# Tuning an antibody against a bacterial single-stranded DNA-binding protein

The target was a single-stranded DNA-binding protein from Gammaproteobacteria, or possibly one domain of it. The site consisted of a helix bearing both charged and hydrophobic side chains, together with the strands and loops beside it.

Target sequence: MAQRGVNKVILIGTLGQDPEIRYIPNGGAVGRLSIATNESWRDKQTGQQKEQTEWHKVVLFGKLAEIASEYLRKGSQVGTVANSR

The binder was an antibody Fv, made of paired heavy-chain and light-chain variable domains.

Starting sequences: VH: EVKLEESGGGLVQPGGSMKLSCAASGFTFSDHQMDWVRQSPEKGLEWVAEIESKRLGGATNYAESVKGRFTISRDDSRSVVYLQMNNLKPEDTGIYYCTGRRGRYWGQGTTLTVSS VL: DIVLTQSPASLAVSLGQRATISCRASESFLNSPFSPLNWFQQKAGQPPKFLIYAASNLASGVPARFSGSGSGTDFSLIIHPVEEDDTAVYFCQQLVSDHPTFGGGTKLEIK

A model of the two together, with the target as the first chain:
């Protein structure tokens, strides 16, 4: 386990589209979220602020997939845990 | 405009039965889960039962306190959700709300009183 | 079942100031990519009204002076600036488990 410096970042993400959901009769609901996260830092060479958007595909199952399809839509903010490097 | 309108509440003796109805309009009823939630001074807000859309499997689920006594059902052609309540107990007393989209929409509630 | 503990049970806040209402869950939501925690407002004689979903998203028509935050086990509803119309009881609700549960409510009064 890496010890020095916390390697987890909690980032606010935003859905890029409405959740996709399918029902599998023997496996329940399956949903997919497309989540954008932004990070920023200062570029030491130029002194300018830098921003980066990362996209995450998240698969949900069961009740959580059903809830996501009812509540979330393009533009909804969600919490996401990401490891920083 | 979304509207949920409950009916069927009233006074009933312990051990009795009652059927609640909730008429829905203003959204595509058949696409969404419907729930019953009740409220009393003693227990606050308490989820009672749910019924998922048929497209997502149509599953029902119940609070442990009402399982075996209550039955939720829906009629998508009439946009109505029902709650059949049997073997009623004084602790079932409260205001019963019909909710849609997992709490996004609420009706005005119908009052059930279970008392001798 | 997940127990939601709200605090305080009641508070009185001066007009224009900040009200903060806490909801603590008995189990963490961190294993979920979003926190299915909702907030509702209930005025006397009315049904609950949908305010905030997924911890921090305002429902349609809700004024921007309402906000939600939190993750894991600790969630907050913040009202700033508080207005006369905000007198109500506020409830949190979780949809993480198969059996949704509500907090016990927090009564807000404007003094």
């Amino acid at each position: 386990m890496a010890q020095r410096g916390v390697n987890k970042v909690i980032l606010i993400g935003t859905l890029g589209q409405d959740p996709e959901i399918r029902y599998i009769p023997n496996g329940g609901a399956v949903g997919r979220l497309s989540i954008a996260t932004n990070e920023s830092w200062r570029d030491k060479q130029t002194g300018q602020q830098k921003e980066q958007t990362e996209w995450h595909k998240v698969v949900l199952f069961g009740k959580l997939a059903e809830i996501a399809s009812e509540y979330l839509r393009k533009g909804s903010q969600v919490g996401t845990v990401a490891n920083s490097r | 405009e979304v509207k949920l309108e409950e009916s069927g509440g009233g006074l009933v003796q312990p051990g009795g039965s009652m059927k609640l109805s909730c008429a829905a309009s203003g959204f595509t009823f058949s696409d969404h889960q419907m729930d019953w939630v009740r409220q009393s001074p003693e227990k606050g807000l308490e989820w009672v039962a749910e019924i998922e859309s048929k497209r997502l499997g149509g599953a029902t689920n119940y609070a442990e306190s009402v399982k075996g006594r209550f039955t939720i059902s829906r009629d998508d052609s009439r946009s109505v959700v029902y709650l059949q309540m049997n073997n009623l107990k004084p602790e079932d007393t409260g205001i019963y709300y019909c909710t849609g989209r997992r709490g996004r929409y609420w009706g005005q509630g119908t009052t059930l009183t279970v008392s001798s | 079942d997940i127990v939601l503990t709200q605090s305080p049970a009641s508070l009185a806040v001066s007009l224009g100031q900040r009200a903060t209402i806490s909801c603590r869950a008995s189990e963490s939501f961190l294993n979920s990519p979003f926190s299915p925690l909702n907030w509702f407002q209930q005025k006397a004689g009315q049904p609950p009204k949908f305010l905030i979903y997924a911890a921090s998203n305002l429902a349609s028509g809700v004024p921007a002076r309402f906000s939600g935050s939190g993750s894991g086990t600790d969630f907050s509803l913040i009202i700033h600036p508080v207005e006369e119309d905000d007198t109500a009881v506020y409830f949190c609700q979780q949809l993480v488990s198969d059996h949704p549960t509500f907090g016990g409510g927090t009564k807000l009064e404007i003094k």

Every structure and every effect on binding described here was predicted by computer, not measured. Residues are numbered sequentially along each chain, rather than by an antibody convention. A script chose the mutations, and each variant was compared with the parent sequence, meaning the best design up to that point.

## The heavy chain and the helix's charged face

The first variant combined heavy-chain H32K and R102Y, and predicted affinity rose. In CDR-H1, histidine had hydrogen-bonded to target E70, whereas lysine formed a salt bridge with it. In CDR-H3, arginine had made a salt bridge with target E66 but also sat near the positive charge of target K63. Tyrosine hydrogen-bonded to E66 and rested against K63, while keeping the contacts with target I67, E70 and Y71.

A neutral aromatic side chain may suit a spot where opposite charges lie side by side, and lysine is a natural partner for glutamate. Either change could have supplied the gain, and both were carried forward.

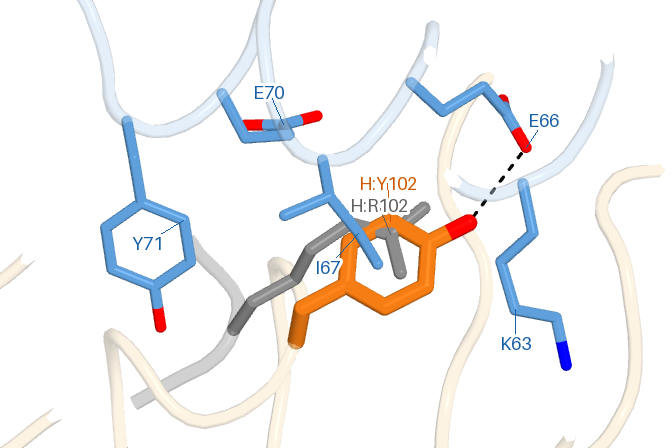
Heavy-chain R102Y, with the old side chain in gray, the new one in orange, and target K63, E66, I67, E70 and Y71 in blue. The close-ups each come from a single predicted structure, whose polar contacts are dashed; the text follows the consensus of the predictions, so the two can differ.

Heavy-chain L56M, in CDR-H2, was predicted to bind more tightly. Leucine had lain against target Y23, G27, G28 and E66. Methionine gave up G27, kept the others and reached target A29 and G62. Its flexible, unbranched side chain probably fitted better over these small residues. The mutation joined the parent sequence.

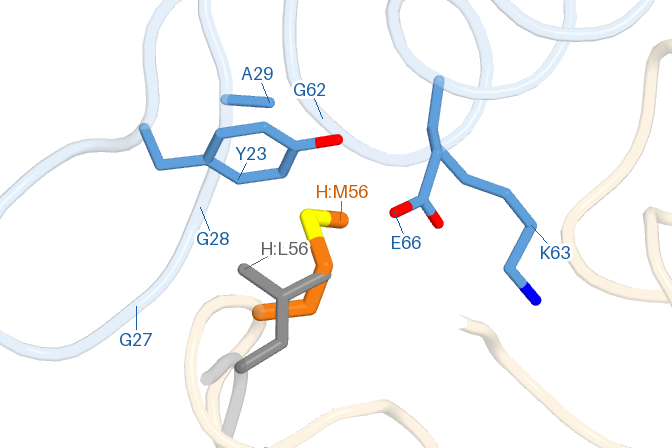
Heavy-chain L56M among target Y23, G27, G28, A29, G62, K63 and E66.

## The light-chain loops and the target's strands

Light-chain S35I and S97T together came out ahead in the prediction. Neither position, in CDR-L1 and CDR-L3 respectively, made lasting contact with the target before or after. Nearby, light-chain F34 traded target V78 for L60, heavy-chain Y102 settled against target Y71, and some hydrogen bonds involving the backbone came and went. A change in loop shape is possible, but the contacts offered no clear explanation. Both mutations were kept.

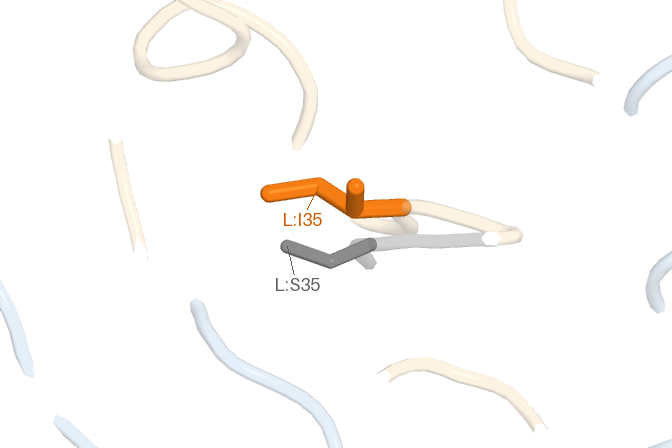
Light-chain S35I, with no target residue near enough to be drawn.

With light-chain S32T and P33V, predicted affinity stayed about level. Position 32 only grazed the target as either serine or threonine. Proline at 33 had touched target V58, and valine added target I35 and a backbone-to-backbone hydrogen bond with target G79. Unlike proline, valine has a backbone NH to donate, which may have allowed that bond. The pair was not adopted.

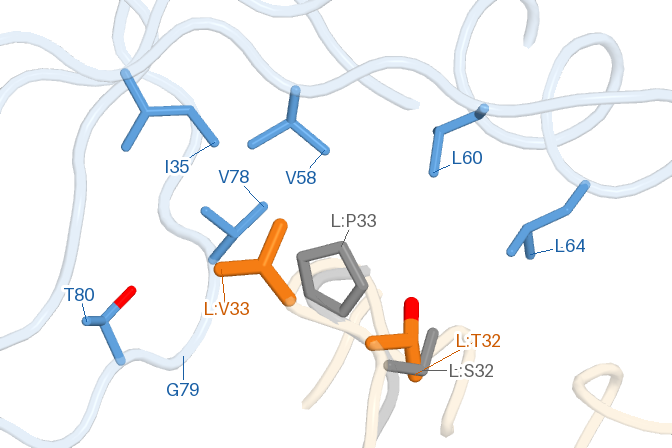
Light-chain S32T and P33V near target I35, V58, L60, L64, V78, G79 and T80.

Light-chain P33V alone also left predicted binding essentially unchanged. Valine again bonded to the backbone of target G79, and it extended proline's contact with target V58 to target I35 and V78. Losing proline's rigidity may have offset these additions. The parent sequence kept its proline.

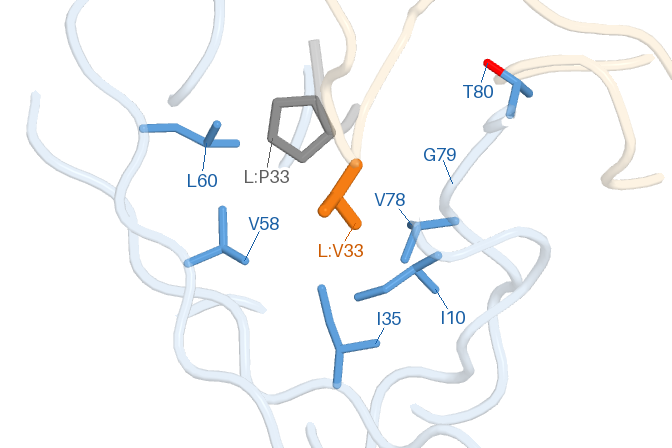
Light-chain P33V beside target I10, I35, V58, L60, V78, G79 and T80.

## CDR-H2 beside target Y23

Heavy-chain R55K was expected neither to help nor to hurt. Arginine had both leaned on target Y23 and hydrogen-bonded to it, while lysine preserved only the packing. That hydrogen bond therefore seemed to contribute little, at least while a long, positive side chain remained. Arginine stayed.

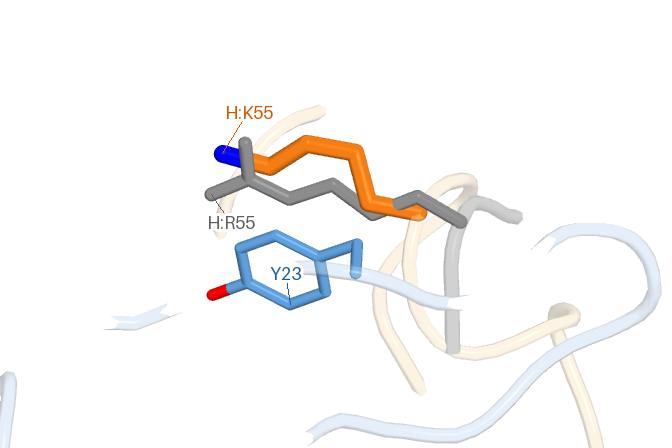
Heavy-chain R55K next to target Y23.

## The light chain and the hydrophobic patch

The variant carrying light-chain F34G and S56G was predicted to bind far more weakly. The phenylalanine ring had nestled among target L60, L64, I67, A68 and L72, a nonpolar patch where helix meets strand. Glycine, with no side chain, merely brushed target G79, and light-chain P36 lost its contact with target L64.

In CDR-L2, S56G removed only a glancing contact with target Q77. Loss of the ring was thus the likelier cause, although the mutations were not tested separately. Both were discarded.

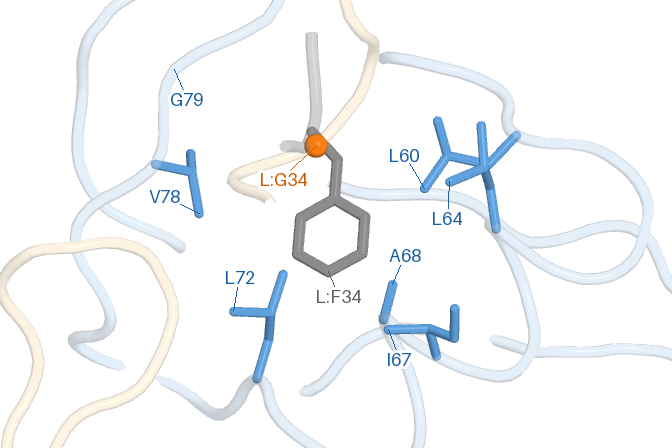
Light-chain F34G with target L60, L64, I67, A68, L72, V78 and G79.

## The helix's glutamates and the rim

Pairing heavy-chain S53N with R101G produced a near tie in the prediction. Asparagine turned serine's faint contact with target E66 into a hydrogen bond. Glycine gave up arginine's packing, salt bridge and hydrogen bond with target E70, but heavy-chain R104 gained a salt bridge to that glutamate. The neighbouring arginine, the new asparagine or both may have covered the loss. Neither mutation was retained.

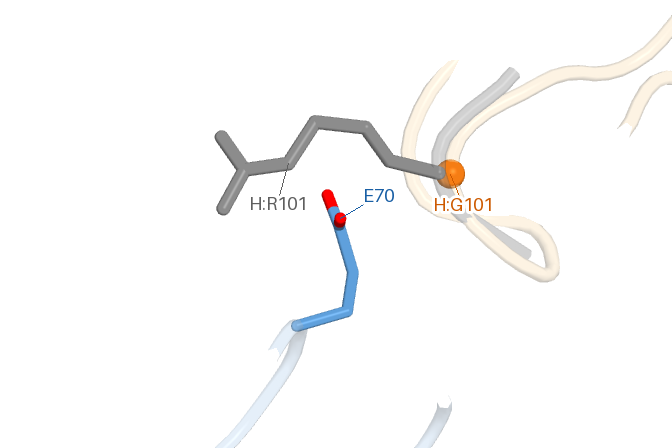
Heavy-chain R101G beside target E70.

Heavy-chain R55K with light-chain S32T made no appreciable difference to predicted affinity. Lysine again lay against target Y23 without arginine's hydrogen bond, and threonine lost serine's marginal contacts with target L64 and G79. These interactions appeared dispensable, and the parent sequence stood.

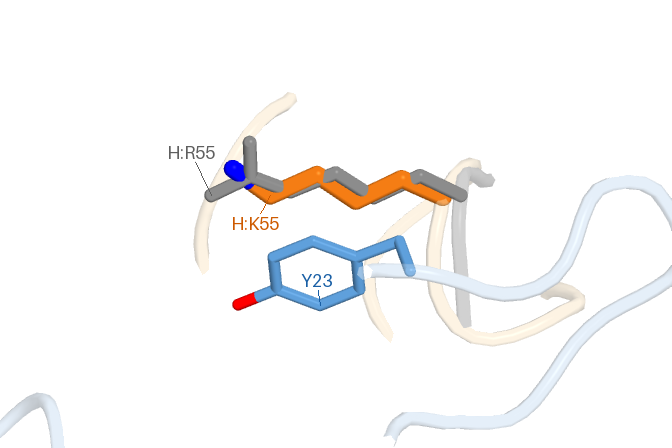
Heavy-chain R55K and target Y23.

Heavy-chain S53T plus light-chain L30T was about as likely to bind as the parent sequence, by the model. Before and after, the heavy-chain position only skimmed target E66, and the light-chain position skimmed target I10 and V81. Such loose contacts probably left little to gain or lose, although heavy-chain R101 also stopped packing against target E70. The variant was set aside.

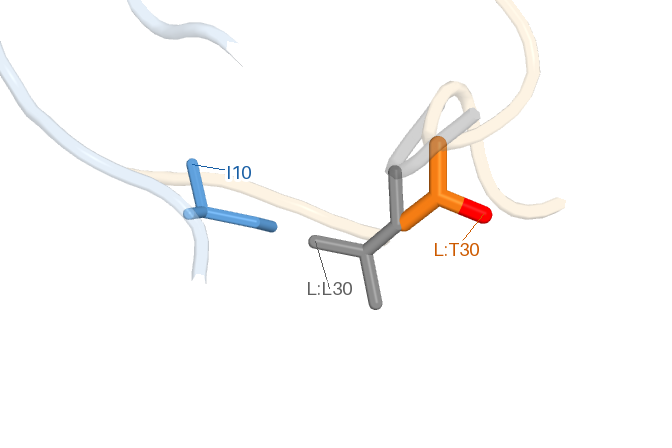
Light-chain L30T near target I10.

## Aromatic side chains along the helix

When heavy-chain Y102R was combined with light-chain F34H, predicted affinity fell sharply. The model could not place this antibody reliably, so there were no new contacts to interpret. In the parent sequence, the tyrosine had stretched along the helix from target K63 to Y71, and the phenylalanine had covered the hydrophobic patch.

Restoring arginine may have revived the repulsion with target K63, while the smaller, more polar histidine was plausibly a poor match for leucines and isoleucine. Their shares of the loss could not be separated, and both were rejected.

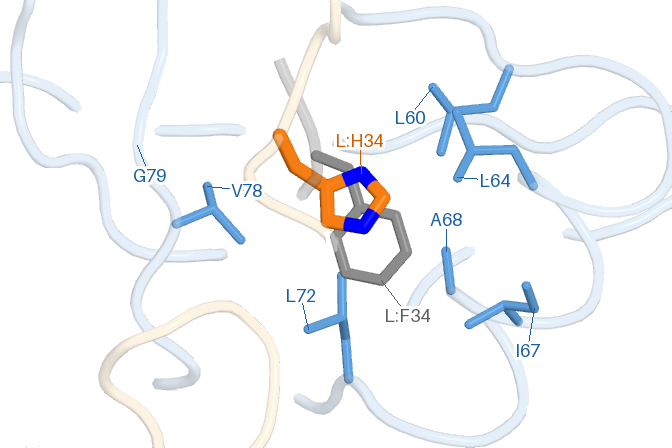
Light-chain F34H, laid onto the parent sequence's pose, with target L60, L64, I67, A68, L72, V78 and G79.

Light-chain F34W and N38R came out far behind in the prediction. Again, no trustworthy binding arrangement emerged. Tryptophan may have been too bulky for phenylalanine's place beside target L64 and I67. Alternatively, the long, charged arginine may have disrupted the spot where asparagine had touched and hydrogen-bonded to target Y71. The pair was dropped, without showing whether tryptophan alone could be tolerated.

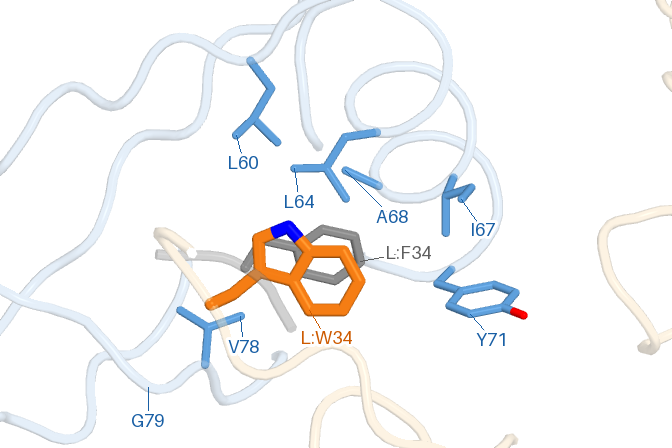
Light-chain F34W, superimposed on the parent sequence's pose, with target L60, L64, I67, A68, Y71, V78 and G79.

## The end of the helix and the adjacent strands

Predicted binding held roughly steady with heavy-chain R101N and light-chain Y53L. Asparagine lost arginine's salt bridge but still touched and hydrogen-bonded to target E70. In the light-chain framework, leucine kept tyrosine's contact with target Y71 while losing target L72 and a hydrogen bond to target S76. As with the earlier glycine, the result suggested that heavy-chain position 101 did not require a charge. Neither change was taken forward.

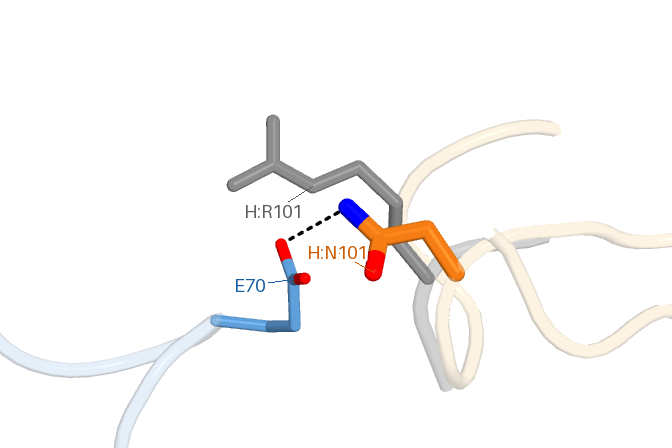
Heavy-chain R101N alongside target E70.

Light-chain N31K was effectively neutral in the prediction. Asparagine had only just reached target K8, and lysine found no consistent partner, as might happen for a side chain facing solvent. A salt bridge appeared elsewhere, between heavy-chain E52 and target K63, without an evident net benefit. The parent sequence was unchanged.

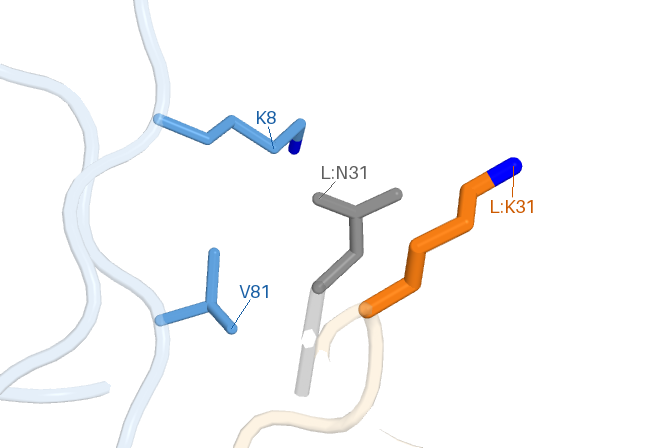
Light-chain N31K near target K8 and V81.

Light-chain S56T left modelled affinity about where it was. Threonine made a hydrogen bond to target Q77, which serine had scarcely reached. Hydrogen bonds at an interface's edge compete with water, which may be why this one added so little. The mutation was not kept.

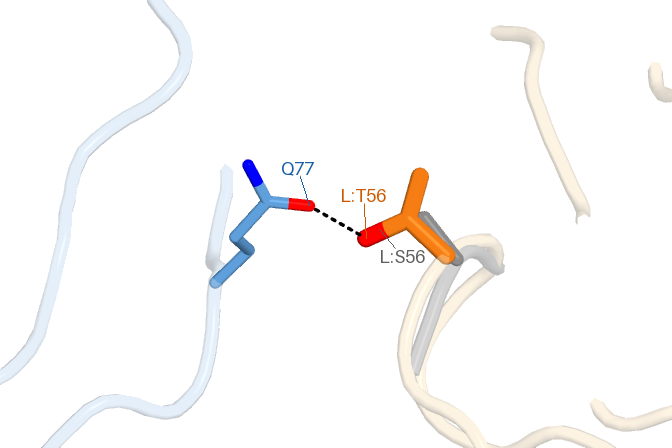
Light-chain S56T beside target Q77.

## The whole interface

The best design carried heavy-chain H32K, L56M and R102Y with light-chain S35I and S97T. It came out far ahead of the starting antibody in the prediction, although confidence in its modelled interface was only moderate.

Final sequences: VH: EVKLEESGGGLVQPGGSMKLSCAASGFTFSDKQMDWVRQSPEKGLEWVAEIESKRMGGATNYAESVKGRFTISRDDSRSVVYLQMNNLKPEDTGIYYCTGRYGRYWGQGTTLTVSS VL: DIVLTQSPASLAVSLGQRATISCRASESFLNSPFIPLNWFQQKAGQPPKFLIYAASNLASGVPARFSGSGSGTDFSLIIHPVEEDDTAVYFCQQLVTDHPTFGGGTKLEIK

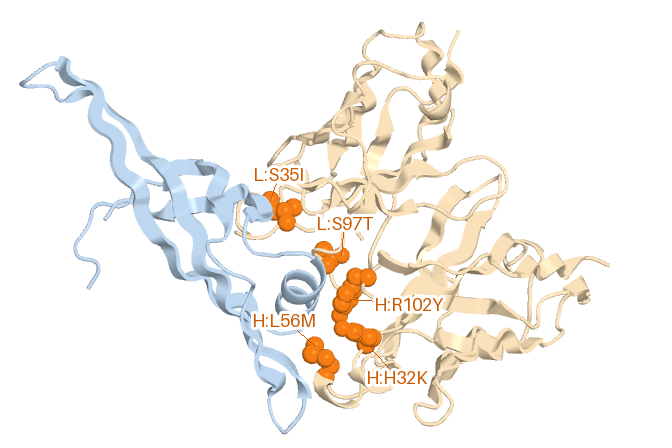
The final complex, with the target in pale blue, the antibody in pale orange, and side chains that differ from the start as orange spheres.

Along the helix's charged face, the predictions favored heavy-chain K32 and Y102 as a pair: a positive side chain for target E70 and a neutral aromatic one spanning target K63 and E66. They also favored flexible methionine over leucine at heavy-chain 56, against target Y23, G28 and G62. On the nonpolar side, the preferred design kept light-chain F34 on the hydrophobic patch and surrounded target Y71 with light-chain N38, F50, Y53 and L95.

The predictions argued most strongly against the combinations that replaced light-chain F34, whether with a smaller, more polar or bulkier residue, though each included a second mutation. Heavy-chain 53, 55 and 101 and light-chain 30 to 33 and 53 tolerated the substitutions tried, and extra hydrogen bonds at the rim brought no clear gain. Overall, the model favored a binder that covered the hydrophobic patch with a well-fitting ring and met the helix's glutamates without crowding target K63 with positive charge.